# Reading a minibinder's interface with glutaminase

Let's begin with a tyrosine. It sits beside a leucine on a loop of our target, a glutaminase from Actinomycetes, in a site otherwise rich in glycines and arginines.

The target sequence is: MTGRRVKVRGGLYAPRVPAGAVYIGRRGPALAGSPYANPYPAREHGRAEALRLYTAWLHRQPDLIARARTELAGKDLACWCDEQLPLGWTGPWCHGDVLLKVLASPA

Our starting design, a helical minibinder of 81 residues, is: GLSYERRRRQKRQIVRARNAREMARLLARLLRDNPGRERYQDLRAMLAQLRRARSARERRRIRRMIREALRWFLENEDEFQ

In silico complex, binder last:
């Protein structure tokens, strides 16, 4: 069973990660950074390009993927993005969607 | 859309504000332009604190907090889209 992407609630200094979820975002004032965080800023690349770069970066790291299958399988993945995709959107919206697709695929 | 670049410009302006009155005005505009952004809830609280501050020392502390939060957003803002 594959988890879902869930939204971190609250603000930067008092974030509330949903119970049982694993935070996958960048270091913040009150959250440790995740090894799964996207190293490619959308401000430099745009959303689509940043996610394409993230996908390639992730797939070059079989050890990180194996770790993700151990640590993240069946877990909801928490980031700051909205949970619901825009109407008509079929591709990934954030790096969490890329991770969920990898976890849904056989090893 | 065009709001991402507008928000970035607004955040840089707030960080560079010369005094508490200017900072409060600019921050209020950012928050008014983004009324449903939960990720800005700390900034809304800080604006209220800045407006109620009674001493120069308190205003300096709150301004520092506002700048630190906004610098964090500027470095990591793509994660919030």
């Amino acid at each position: 069973m594959t988890g879902r992407r869930v939204k971190v609630r609250g603000g930067l200094y008092a974030p509330r990660v949903p119970a049982g979820a694993v935070y996958i975002g960048r270091r913040g004032p009150a959250l440790a950074g995740s090894p799964y965080a996207n190293p490619y800023p959308a401000r430099e690349h745009g959303r689509a390009e940043a996610l394409r770069l993230y996908t390639a970066w992730l797939h070059r790291q079989p050890d990180l993927i194996a770790r993700a299958r151990t640590e993240l399988a069946g877990k909801d993945l928490a980031c700051w993005c909205d949970e619901q995709l825009p109407l008509g959107w079929t591709g990934p919206w954030c790096h969490g969607d890329v991770l969920l697709k990898v976890l849904a695929s056989p090893a | 859309g065009l709001s991402y670049e507008r928000r970035r410009r607004q955040k840089r302006q707030i960080v560079r504000a010369r005094n508490a009155r200017e900072m409060a005005r600019l921050l209020a505009r950012l928050l008014r332009d983004n009324p449903g952004r939960e990720r800005y809830q700390d900034l809304r609280a800080m604006l209220a604190q800045l407006r109620r501050a009674r001493s120069a020392r308190e205003r300096r502390r709150i301004r520092r907090m506002i700048r630190e939060a906004l610098r964090w957003f500027l470095e990591n803002e793509d994660e919030f889209q």

Every structure and outcome here is computed rather than measured, with a model's score of the interface judging each edit. A script picks the edits, and each candidate is built from and compared with the best design so far, which we call the reference.

## Helix 3, helix 1 and the tail

We start with E38R. On helix 3, the binder's E38 forms a salt bridge with target R9 and a hydrogen bond to the backbone of target G10. The candidate ranks far lower, and the binder cannot be placed reliably. An arginine facing an arginine probably turns attraction into repulsion.

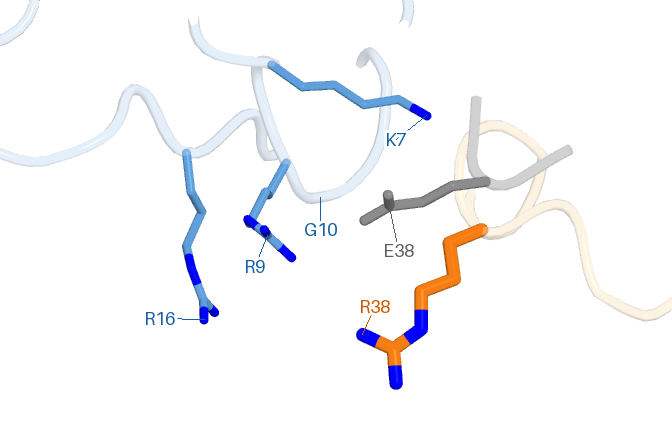
E38R is shown near target K7, R9, G10 and R16, with the old side chain in gray, the new one in orange and the target's residues in blue. Throughout, dashed lines are the polar contacts of just the one model drawn; the discussion ignores those that don't recur across predictions.

One turn along comes Q41E, where the glutamine rests against target G10 and G11. The rank is about the same, so the reference stays. The glutamate only grazes those glycines and target R16, which suggests that close packing here matters little.

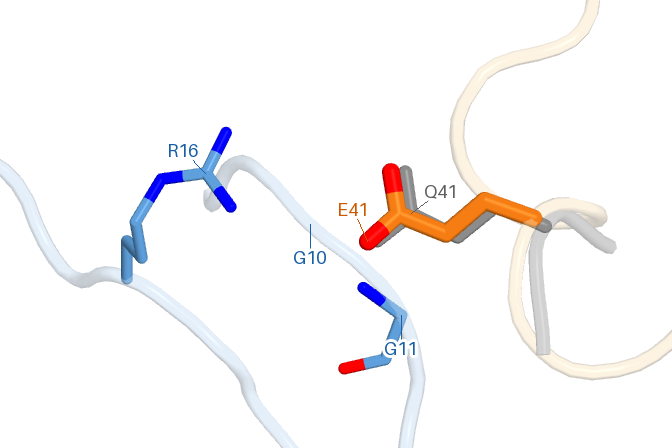
Q41E is shown with target G10, G11 and R16.

On helix 1, Y4D replaces a tyrosine that just brushes target R43. The score hardly moves, and we keep the tyrosine. The aspartate finds no lasting partner, and binder R8 no longer sits near the like charge of target R43, apparently to little effect.

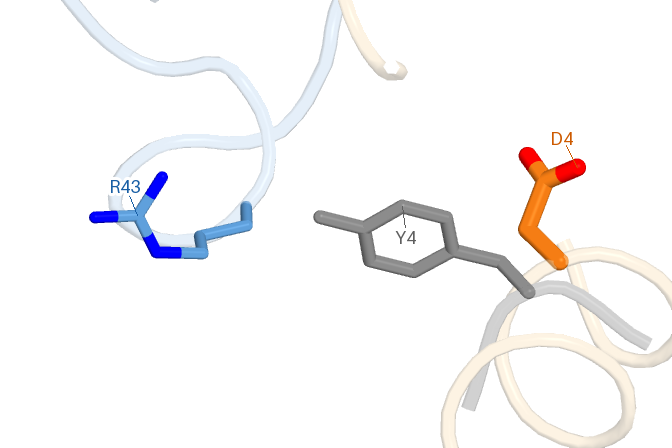
Y4D is shown with target R43.

Now take E38N+D42V. Binder E38 holds target R9 and G10, while D42 lies against target G11 and Y13, our tyrosine, and hydrogen-bonds to the backbone of L12 and Y13. The modelled interface deteriorates sharply, leaving no dependable pose. Both charges are gone and valine's side chain cannot hydrogen-bond, but we cannot divide the blame.

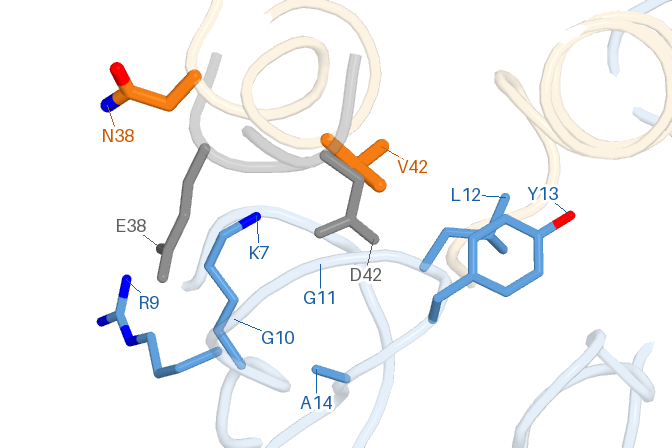
E38N+D42V is shown with target K7 and the stretch from R9 to A14.

At the tip of the binder's tail, Q81L changes a residue whose backbone hydrogen-bonds to target W93. It is roughly a tie, and the reference stands. The pose shifts: the leucine skims target W80 and C81, and binder E77 settles against target A42 and R43. The tail seems to have several comparable resting places.

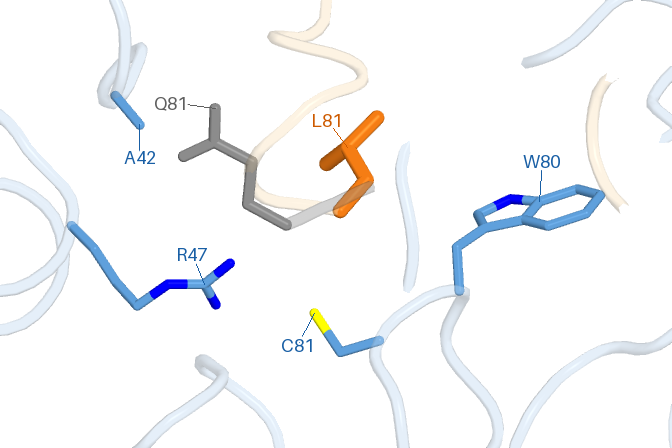
Q81L is shown with target A42, R47, W80 and C81.

## The tyrosine loop and its surroundings

A69F enlarges a helix 4 alanine that sits against target Y13. This candidate is inferior by the score. Its placement is too uncertain to read contacts from, though a phenyl ring may simply need more room than the tyrosine leaves.

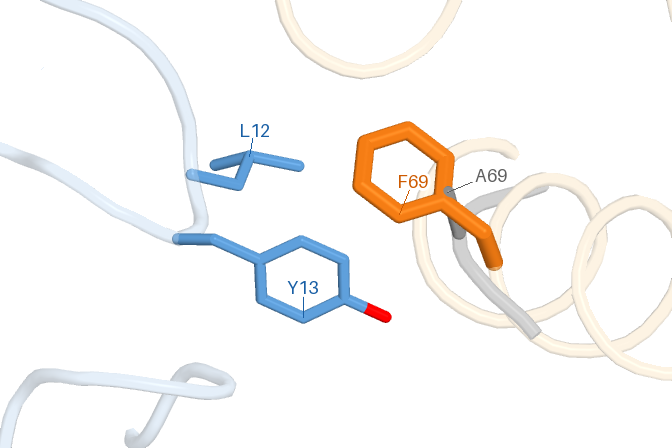
A69F is shown with target L12 and Y13.

E38L+N76W alters the binder's partner for target R9, along with a tail asparagine in light contact with target R26. It ranks far lower, with no trustworthy pose. Losing the acid at 38 would fit what we have seen, although the bulky tryptophan could contribute.

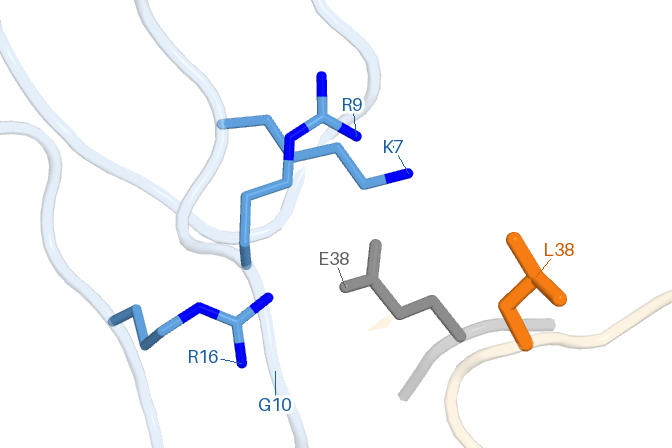
E38L is shown with target K7, R9, G10 and R16.

With L2N we return to helix 1, at a leucine with no persistent target contact. The ranking is essentially unchanged, and the edit is set aside. The asparagine finds no partner either, presumably because this position lies outside the interface.

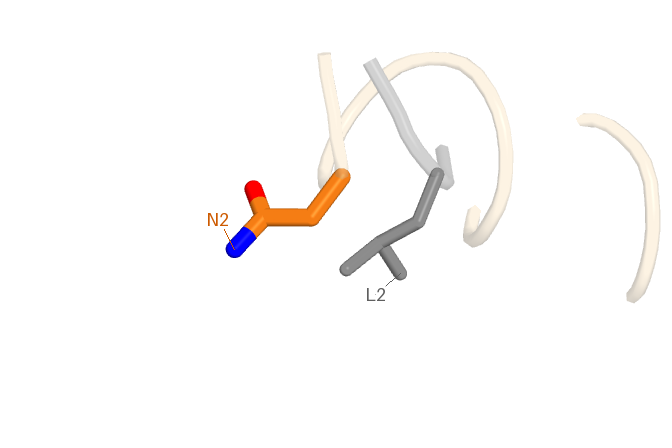
L2N is shown with no target residue close enough to draw.

E68R reverses the charge of a helix 4 residue that only grazes target Y13. The modelled interface improves, and this becomes the reference. The arginine lies against target P29, while binder M65 gains packing and a backbone hydrogen bond with target Y13. No new salt bridge appears, so the benefit probably comes from a closer fit.

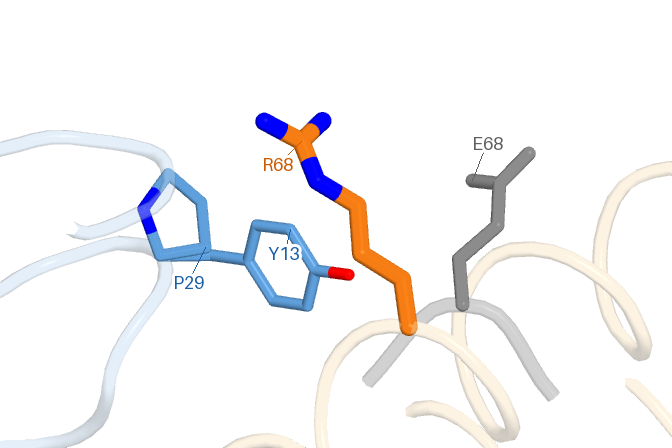
E68R is shown with target Y13 and P29.

## The tail and the target's arginines

E79Q neutralizes a tail glutamate whose backbone, in this reference, hydrogen-bonds to target R47. It ranks higher, and we carry it forward. The glutamine makes only glancing contacts, including target R26, R47 and C81, but binder D78 now rests on target R43 and bonds to its backbone. The gain may therefore be indirect.

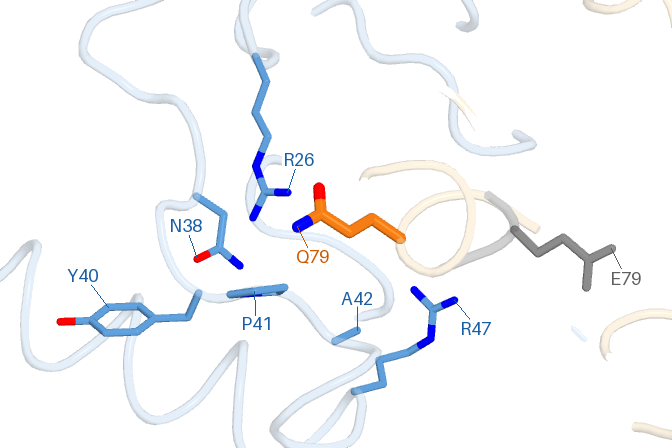
E79Q is shown with target R26, N38, Y40, P41, A42 and R47, with the old binder laid onto the new pose.

Next is L74G, at a helix 4 leucine that scarcely reaches target R43. The candidate is far inferior by the score and has no reliable pose. So faint a contact cannot explain that. More likely, glycine loosens the helix or removes packing within the binder.

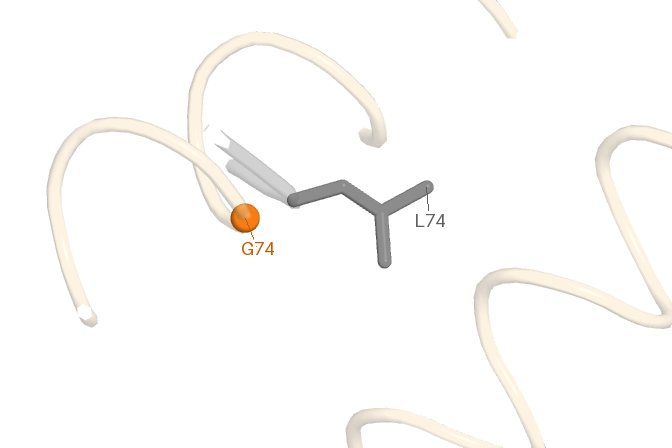
L74G is shown with no target residue near enough to draw.

In R8L+E38P, the binder's R8 starts against the like-charged target R43, and its E38 bridges to target R9 and R16. The rank falls steeply, and the binder's position becomes uncertain. Proline removes the acid and may distort helix 3, plausibly outweighing any relief of repulsion, though neither edit is tested alone.

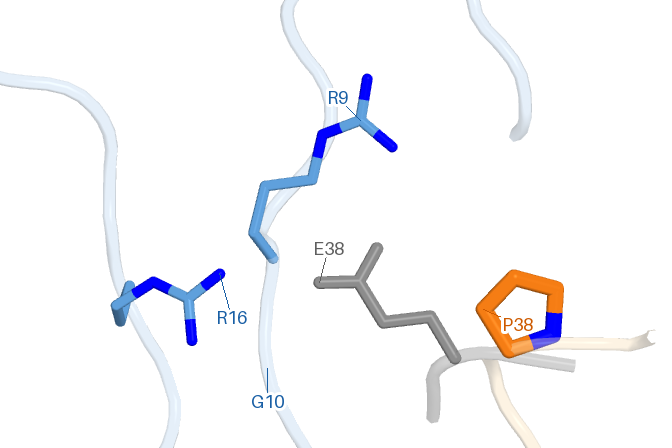
E38P is shown with target R9, G10 and R16.

E77P changes a tail residue with no stable contact of its own. The modelled interface deteriorates. Proline does meet target R43, but neighbouring binder D78 loses its hydrogen bonds to the backbone of target A42 and R43. A stiffer tail may hold that aspartate out of position.

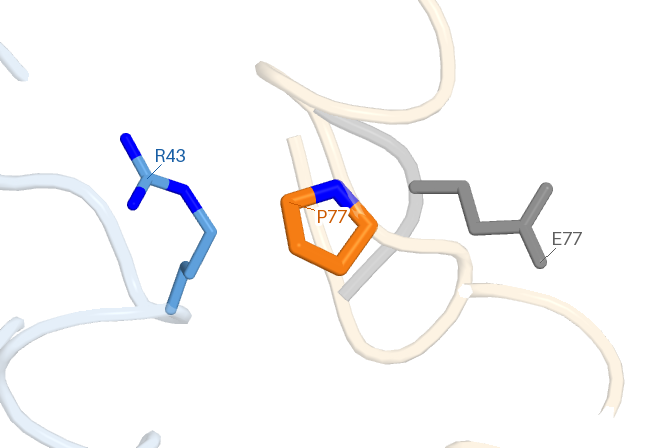
E77P is shown with target R43.

Consider R68Q+D78L, which replaces the arginine on target P29 and the aspartate bonded to target A42 and R43. The pair ranks lower. Binder Q68 hydrogen-bonds to target Y13, and L78 still touches target A42, but the P29 contact and the aspartate's side-chain bonds are gone. Either loss could be responsible.

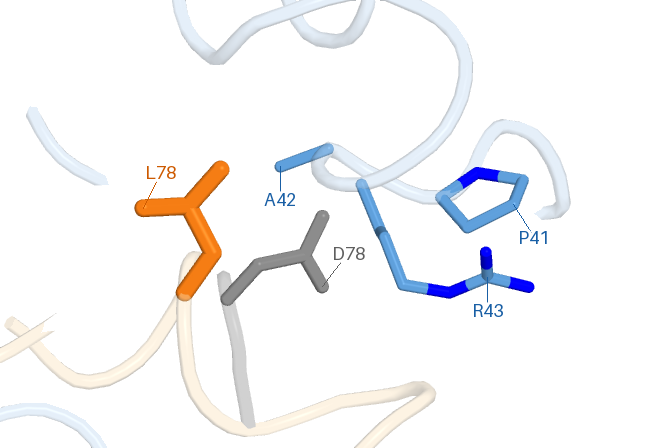
D78L is shown with target P41, A42 and R43.

## Around target L12, R26 and W80

W72F+D78E lengthens that same aspartate and shrinks a helix 4 tryptophan, which contacts target L12, G28 and W80 and hydrogen-bonds to the backbone of R27. The candidate is superior by the score and becomes the reference. Binder F72 nestles among target L12, R27, G28, P29 and W80, while E78 forms a salt bridge with target R26. Binder R39 also gains bonds to the target backbone. Ring fit and the acid's longer reach may both help, but we cannot separate them.

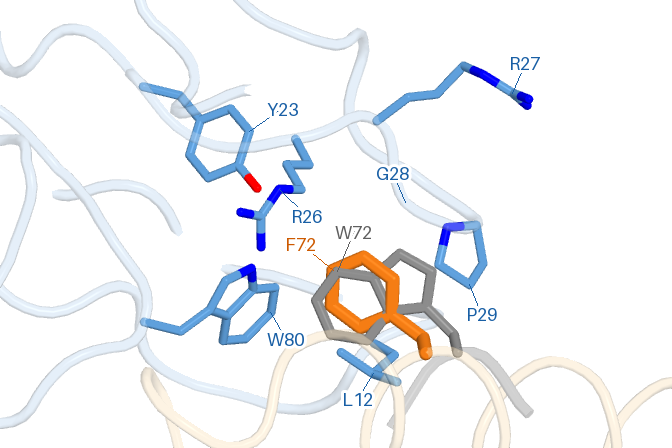
W72F is shown with target L12, Y23, R26, R27, G28, P29 and W80.

E75D shortens a helix 4 acid in faint contact with target R26 and P41. It comes out about level and is not kept. The aspartate bridges to target R43 and its backbone bonds to R26, but binder E38 loses contacts with target R9 and G10. Gains and losses seem to cancel.

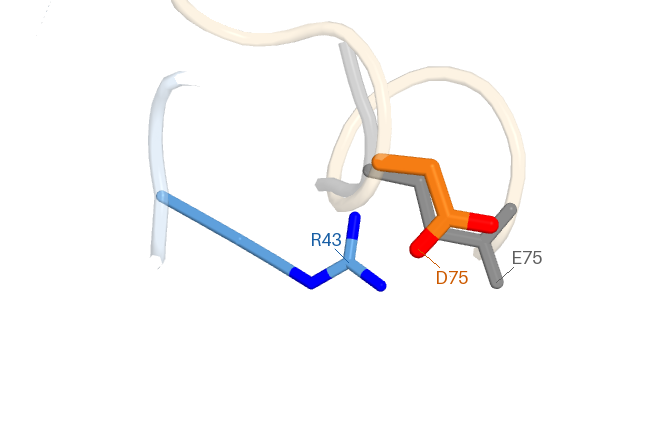
E75D is shown with target R43.

Next door, N76T replaces an asparagine that now hydrogen-bonds to target R26. This one ranks lower. The threonine leans on target W80 instead, the pose shifts, and binder F72 leaves target P29. The asparagine's bond may help keep helix 4 aligned.

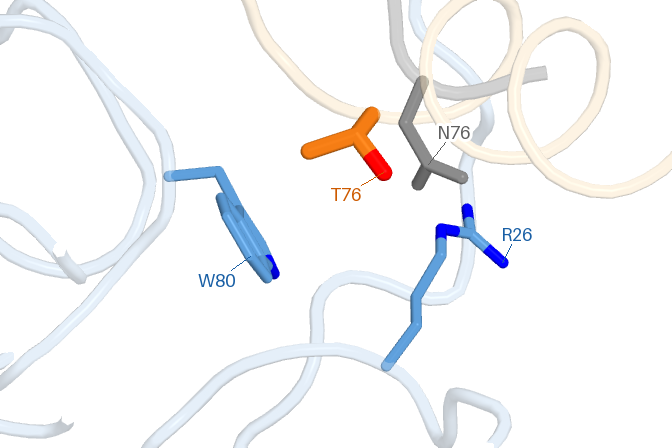
N76T is shown with target R26 and W80.

On helix 3, R39V replaces an arginine that hydrogen-bonds to the backbone of target V8, G10 and W80, and lies against target K7 and W80. The modelled interface improves greatly, giving us a new reference. Valine keeps just the packing against W80. The arginine's bonds probably did not repay the cost of confining a flexible, positive side chain beside a lysine.

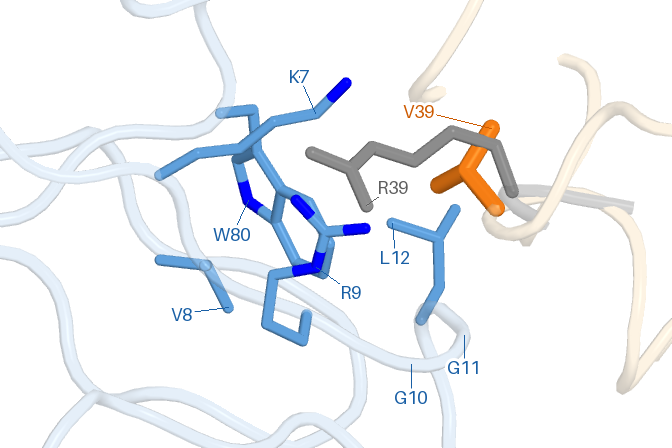
R39V is shown with target K7 through L12, and W80.

F73D puts an acid on helix 4 where a phenylalanine covers target L12. It ranks far lower, so we keep the phenylalanine. The aspartate hardly reaches L12, binder D42 loses its bond to that residue's backbone, and binder E78 loses its bridge to target R26. A charge in this nonpolar patch appears to unsettle contacts well beyond it.

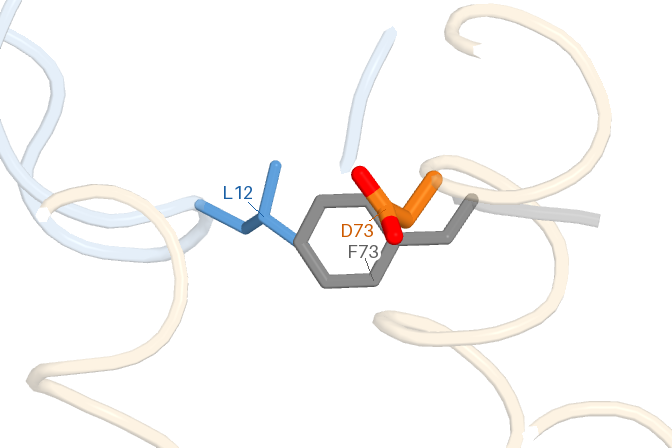
F73D is shown with target L12.

## The whole interface

The best design carries R39V+E68R+W72F+D78E+E79Q. It ranks far higher than the start, and its interface is predicted with confidence.

Its sequence is: GLSYERRRRQKRQIVRARNAREMARLLARLLRDNPGREVYQDLRAMLAQLRRARSARERRRIRRMIRRALRFFLENEEQFQ

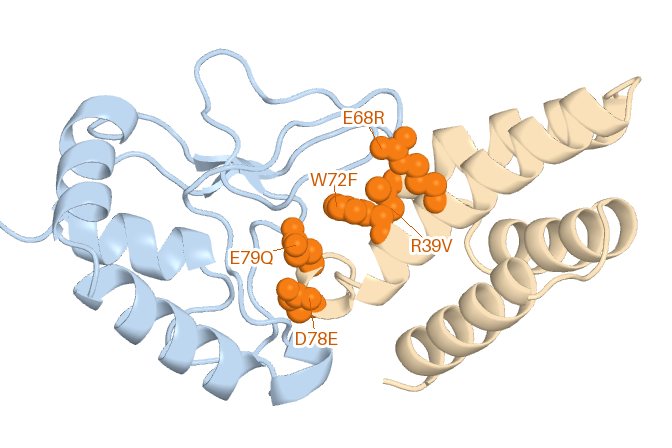
The whole final complex is shown with the target in pale blue, the binder in pale orange and the side chains that differ from the start as orange spheres.

So what does this target want? On the binder's helix 3, the predictions favor an acid at 38, facing target R9 and R16, and a compact nonpolar residue at 39, against target W80. Binder D42 bonds to the backbone around target Y13, although no candidate tests it alone.

On helix 4, they favor a close, largely nonpolar fit: aromatic rings at 72 and 73 over target L12, arginine at 68 along target P29, and a small residue at 69. The binder's M46 and M65, never edited, pack against the tyrosine.

In the tail, they favor asparagine at 76 and neutral glutamine at 79. An acid at 78, within reach of target R26, also looks useful, though that evidence comes from paired edits.

The predictions argue against positive charge at binder positions 38 and 39, bulk at 69, an acid at 73, glycine at 74 and proline at 77. Even on this arginine-rich surface, they reward acids only in particular places, around a well-fitted nonpolar centre.